The target is a BrnT family toxin from Alphaproteobacteria.

Target sequence: MKIEYDPAKRQTNLETRGLDMAQAGEVFEDAHITVEDDRRDYGETRNITIGFLGGRMVVVAWTPRGTSHRIISMRKANEREQKAYGPVLGR

Starting nanobody, numbered sequentially along its chain: EVQLVESGGGLVQPGRSLTLSCAASGSISSDYIMGWYRQAPGKQRELVAAIAGGRTNYADSVKGRFTISRDNAKNSIYLQMNSLRPEDTALYYCARLNPLDSGAAYWGQGTQVTVSS

Every structure and binding outcome described here is a computational prediction, not a measurement.

## Round 1: N98L and S102L

Two CDR3 residues of the nanobody become leucine. Asn98 makes a backbone hydrogen bond to target Tyr85, while Ser102 makes one to target Arg80 and rests against Glu81. By the model, the variant is less likely to bind than the starting design, which remains the running best. No reliable pose emerges, so contacts cannot explain the loss.

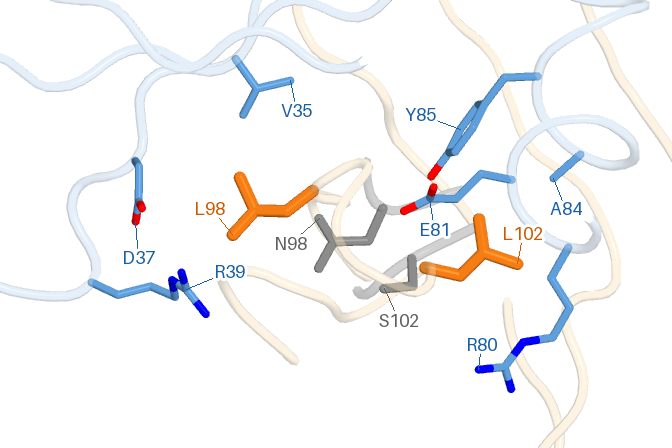
N98L and S102L with target Arg80, Glu81 and Tyr85, with old side chains in gray, new ones in orange and target residues in blue. The close-ups each come from a single predicted structure, whose polar contacts are dashed; the text goes by what most predictions agree on, which may be fewer bonds.

## Round 2: D31N

Asp31 in CDR1, which only grazes target Val35, becomes asparagine. The model finds this variant more likely to bind, and it becomes the running best. Asn31 hydrogen-bonds to target Asp38 and the backbone of Glu36, although binder Leu97, Asn98 and Pro99 lose contacts with Tyr85. A neutral amide probably suits this acidic stretch better than another negative charge.

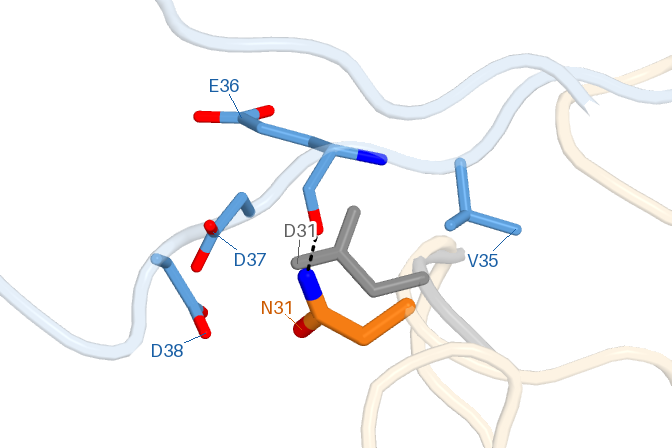
D31N with target Val35, Glu36 and Asp38, the old binder laid onto the new pose.

## Round 3: L100S and S102L

In CDR3, Leu100 lies against target Asp37 and Arg39, and Ser102 against Glu81. Exchanging their side chains makes binding far less likely in the model, and neither mutation is kept. The nanobody cannot be placed with confidence, and either change could be responsible.

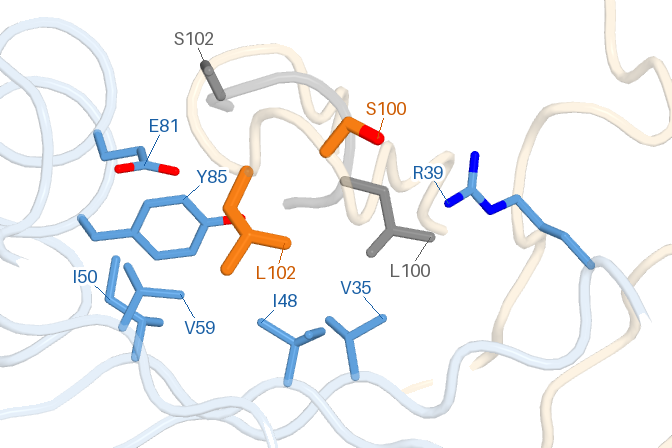
L100S and S102L with target Arg39, Ile48 and Glu81.

## Round 4: S30I

Isoleucine replaces Ser30, a CDR1 residue that brushes target Val35 and Glu36. The predicted likelihood of binding is about the same, so serine stays. Ile30 only skims Val35, while binder Ala52 gains contact with target Ile33. Position 30 seems too peripheral to matter much.

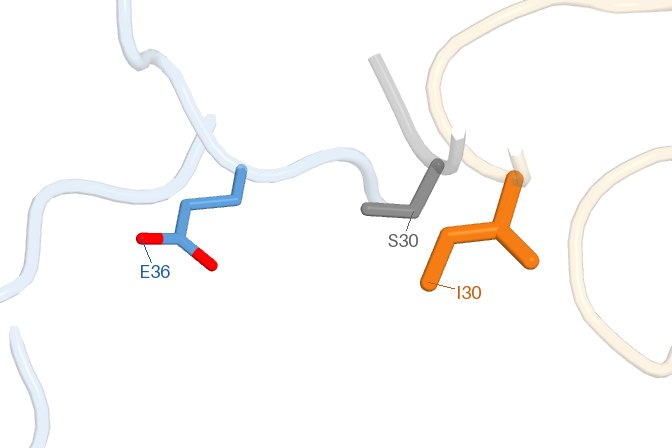
S30I with target Glu36.

## Round 5: S102H and A104K

Ser102, against target Glu81, becomes histidine, and nearby Ala104, with no steady target contact, becomes lysine. Together they make the nanobody more likely to bind, by the model, and both are carried forward. His102 keeps the Glu81 contact and adds a backbone hydrogen bond to Arg80. Lys104 just reaches Arg80, and binder Pro99 meets target Ile50. The CDR3 loop may be better seated, but neither mutation can be credited alone.

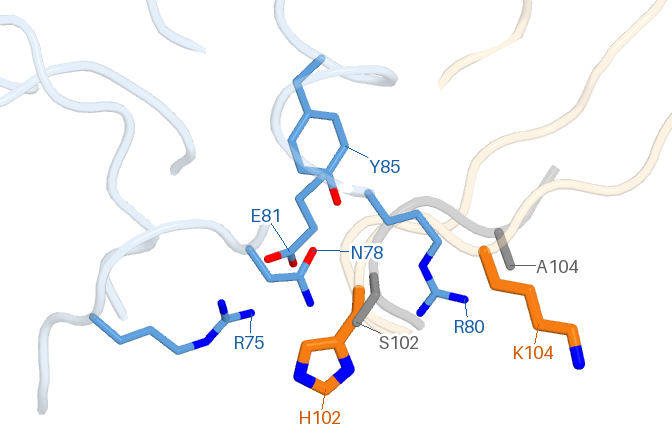
S102H and A104K with target Asn78, Arg80 and Glu81.

## Round 6: L97F and L100D

In CDR3, Leu97 touches target Ala84, while Leu100 nestles against Asp37, Arg39 and Ile48 and hydrogen-bonds to Arg39 through its backbone. With phenylalanine and aspartate in their places, the model rates binding less likely, and the running best stands. Phe97 still touches Ala84. Asp100 forms a salt bridge with Arg39 but sits close to Asp37, so repulsion may outweigh the attraction. Binder Asn31 also loses its bond to Asp38.

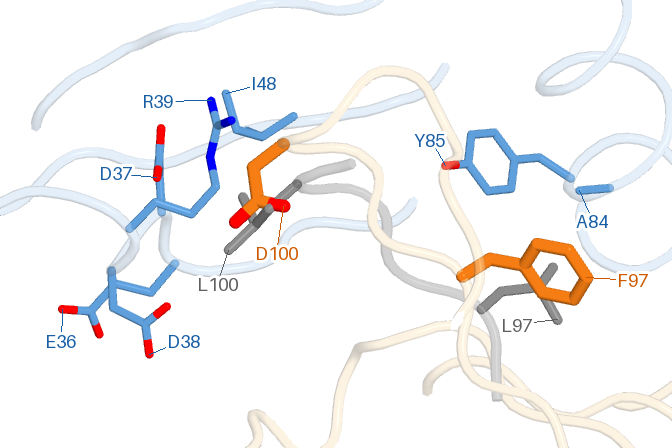
L97F and L100D with target Asp37, Arg39, Ile48 and Ala84.

## Round 7: R55G, L100S and H102L

Arg55 in CDR2, hydrogen-bonded to the backbone of target His32, becomes glycine. Leu100, against target Asp37, Arg39 and Ile48, becomes serine, and His102, beside Arg80 and Glu81, becomes leucine. This combination is far less likely to bind, by the model, and is dropped. Without a dependable pose, contacts cannot show which mutation matters.

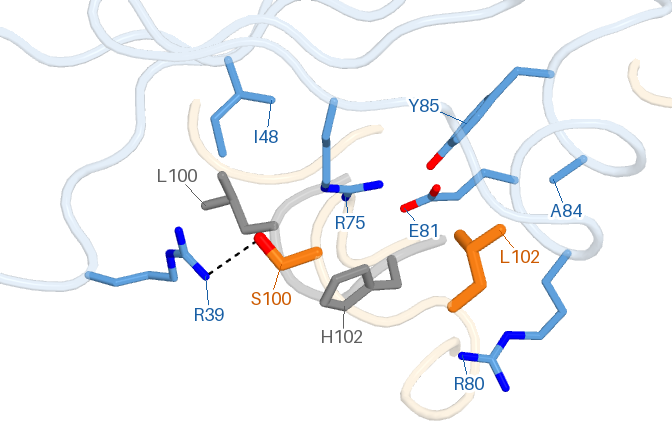
L100S and H102L with target Arg39, Ile48, Arg80 and Glu81.

## Round 8: N31H and N98V

Histidine replaces Asn31, which hydrogen-bonds to target Asp38, and valine replaces Asn98, now only lightly touching Tyr85. Binding is predicted to be less likely, so both asparagines stay. His31 keeps the hydrogen bond and also leans on Asp38, while Val98 remains marginal. These contacts do not account for the decline.

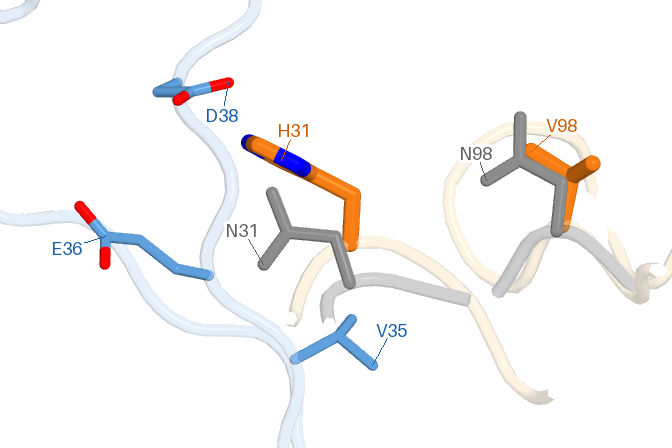
N31H and N98V with target Val35, Glu36 and Asp38.

## Round 9: H102L

His102, with its backbone bond to target Arg80 and its contact with Glu81, becomes leucine on its own. The model judges the variant less likely to bind, and histidine is retained. Leu102 spreads over target Arg80, Glu81, Ala84 and Tyr85, but the backbone bond disappears, as does the one from binder Gly103 to Tyr85. Extra nonpolar contact apparently does not make up for lost polar bonds along this helix.

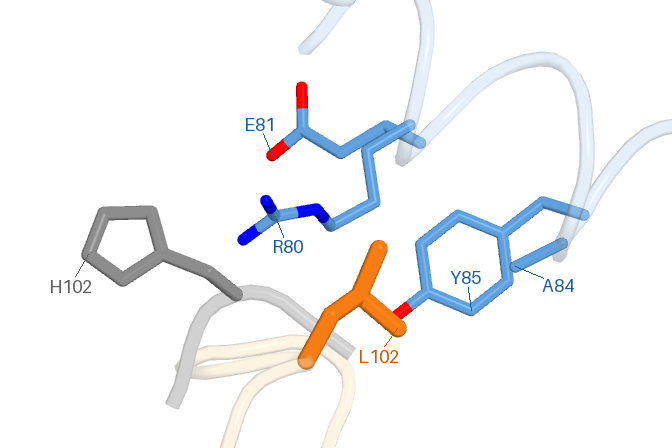
H102L with target Arg80, Glu81, Ala84 and Tyr85, the old binder laid onto the new pose.

## Round 10: N57I and L97D

Asn57 in CDR2, hydrogen-bonded to the backbone of target Pro87, becomes isoleucine, and Leu97, on Ala84, becomes aspartate. The pair leaves the nanobody far less likely to bind in the model and is discarded. The pose shifts: Ile57 meets target Ile33 and Val88, while Asp97 forms a salt bridge with Arg80 and a hydrogen bond with Tyr85. Binder Ile33 and Ala50 leave Val88, and framework Leu47 leaves Pro87. A charge at a formerly nonpolar contact may be what displaces the binder.

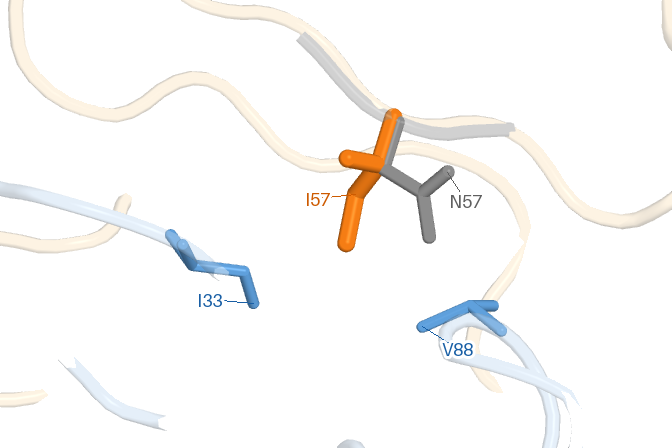
N57I with target Ile33 and Val88, the old binder laid onto the new pose.

## Round 11: N31L, N57E and H102L

Each CDR has a hydrogen-bonding residue replaced: Asn31 bonds to target Asp38, Asn57 to the Pro87 backbone, and His102 to Arg80. By the model, binding becomes far less likely, and the running best is unchanged. No trustworthy pose is found. Since H102L alone costs less, at least one of the other mutations probably adds harm.

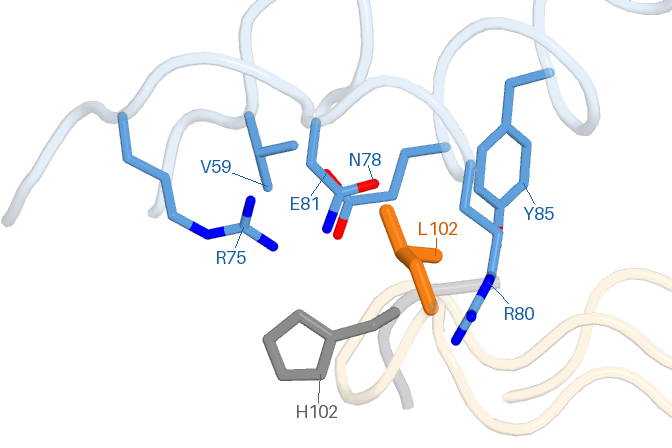
H102L with target Asn78, Arg80, Glu81 and Tyr85.

## Round 12: L100S and H102L

These mutations repeat round 7 with Arg55 intact, replacing Leu100 at target Asp37, Arg39 and Ile48, and His102 at Arg80 and Glu81. The model again finds the variant far less likely to bind and yields no clear pose, so it is set aside. Comparison with round 9 assigns the additional loss to L100S. Serine is probably too small and polar to fill leucine's place.

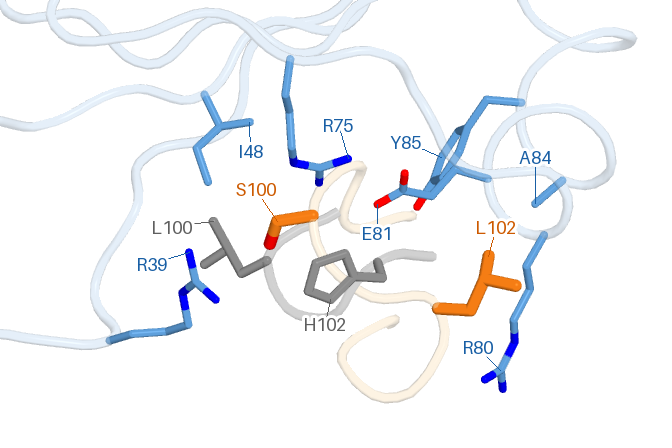
L100S and H102L with target Arg39, Ile48, Arg80 and Glu81.

## Round 13: H102E

Glutamate takes the place of His102 beside target Arg80 and Glu81. The variant is about as likely to bind as the running best, by the model, and is not adopted. Glu102 forms a salt bridge with Arg80, hydrogen-bonds to Asn78 and still touches Glu81. Unlike leucine, it seems to replace the lost backbone bond with comparable polar contacts.

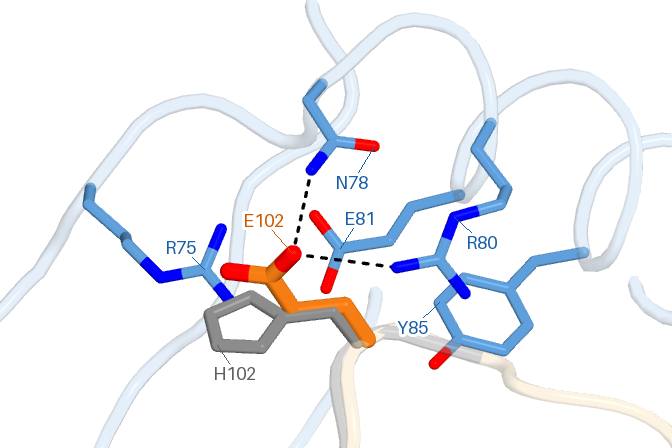
H102E with target Asn78, Arg80 and Glu81.

## Round 14: N57F, L97F and H102S

Phenylalanine replaces both Asn57, bonded to the backbone of target Pro87, and Leu97, on Ala84. His102, at Arg80 and Glu81, returns to serine. The result is more likely to bind, according to the model, and becomes the running best.

Phe57 covers target Pro87 and Val88, Phe97 stays on Ala84, and binder Arg55 settles against target Ala31 and Val88. Backbone hydrogen bonds link Ser102 to Asn78 and Arg80, and binder Gly103 to Arg80. Meanwhile, binder Asn31 releases Asp38, and binder Ile33 and Ala50 leave Val88. An aromatic ring plausibly suits the nonpolar Pro87 and Val88, though no mutation is isolated. That Phe97 is tolerated here points toward L100D as the problem in round 6.

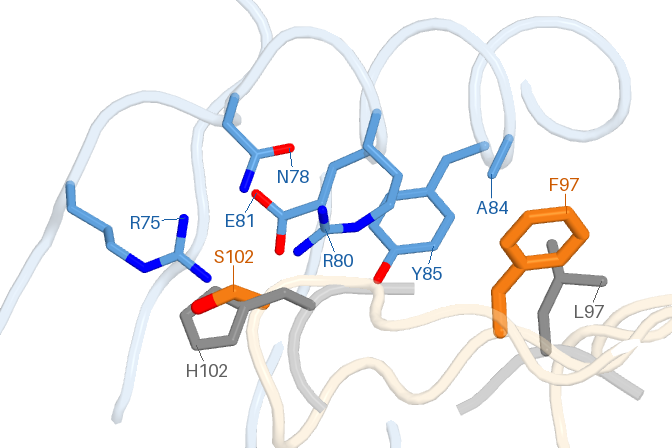
L97F and H102S with target Asn78, Arg80 and Ala84.

## Round 15: R55K, F97M and G103D

Arg55, on target Ala31 and Val88, becomes lysine, and Phe97, on Ala84, becomes methionine. Gly103, whose backbone bonds to Arg80, becomes aspartate. Predicted binding is far less likely, and none of the mutations is kept. There is no reliable pose to inspect. Aspartate might disfavor a loop shape that glycine allows, but the other changes could also contribute.

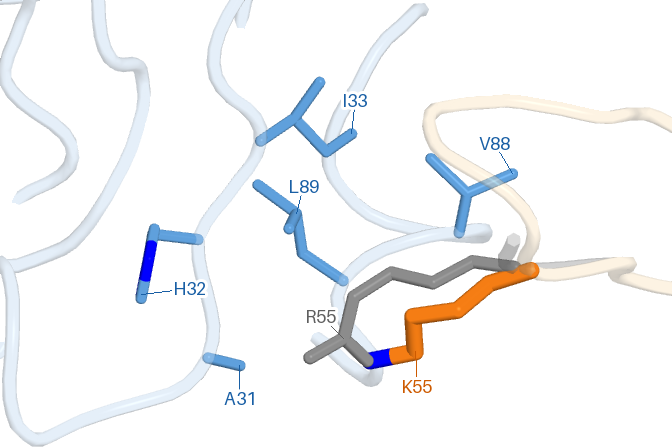
R55K with target Ala31, His32 and Val88, the variant laid onto the earlier design's pose.

## Round 16: I33V and S102K

Binder Ile33 in CDR1, against target Tyr85, shortens to valine, and Ser102, bonded through its backbone to Asn78 and Arg80, becomes lysine. The model rates this variant more likely to bind, making it the running best. Both positions keep their contacts, and binder Pro99 loses target Ile50, so the contacts leave the gain unexplained.

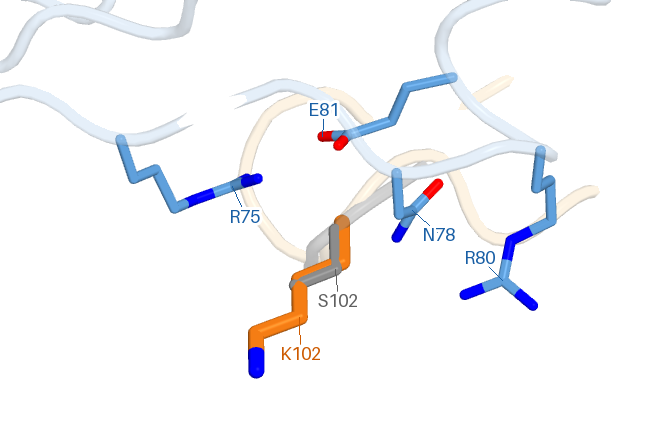
S102K with target Asn78, Arg80 and Glu81.

## Round 17: I51F

Ile51 in CDR2, which scarcely reaches target Val88, becomes phenylalanine. This single mutation makes binding far less likely, by the model, and is rejected. Phe51 is equally marginal at the interface, and binder Asn31 and Pro99 even gain contacts, which does not explain the loss. The larger ring may strain the nanobody's own packing.

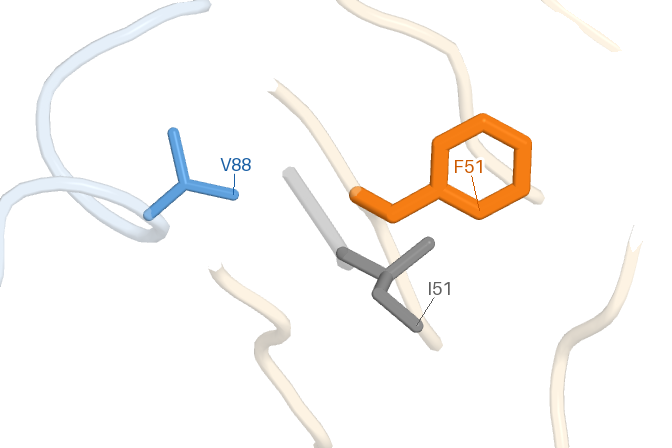
I51F with target Val88.

## The overall best design

The best design comes from round 16 and is far more likely to bind than the start, by the model. It carries D31N, I33V, N57F, L97F, S102K and A104K, and its interface is predicted with confidence.

Final sequence: EVQLVESGGGLVQPGRSLTLSCAASGSISSNYVMGWYRQAPGKQRELVAAIAGGRTFYADSVKGRFTISRDNAKNSIYLQMNSLRPEDTALYYCARFNPLDKGKAYWGQGTQVTVSS

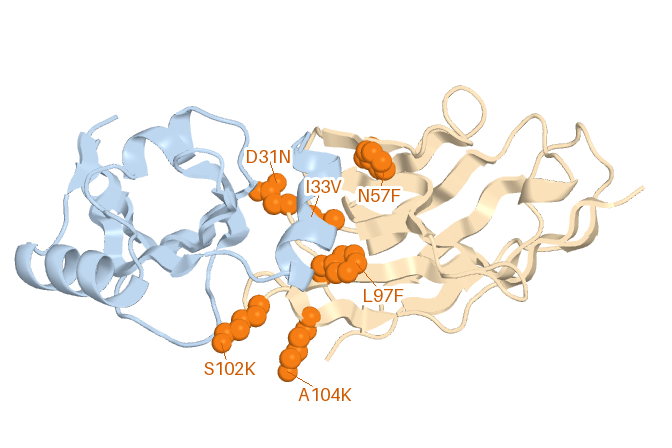
The final complex, with the target in pale blue, the binder in pale orange and side chains that differ from the start as orange spheres.

## What this target wants from a binder

The predictions favor nonpolar side chains against the target's helical patch: binder Phe57 on Pro87 and Val88, Leu47 on Pro87, Phe97 on Ala84, and Val33 on Tyr85. Binder Ala52 and Arg55 extend this cover to target Ile33 and Ala31.

In CDR3, they favor leucine at 100, against target Val35, Asp37, Arg39 and Ile48, and backbone hydrogen bonds from positions 102 and 103 to Arg80. Position 102 accepts varied polar side chains, with lysine in the best design. At binder position 31, near the target's acidic stretch, asparagine is preferred to aspartate.

The clearest changes to avoid are serine at 100, leucine at 102 and phenylalanine at 51. Acidic residues at 57, 97, 100 and 103 also appear in designs predicted to bind less well, though each is tested only alongside other mutations.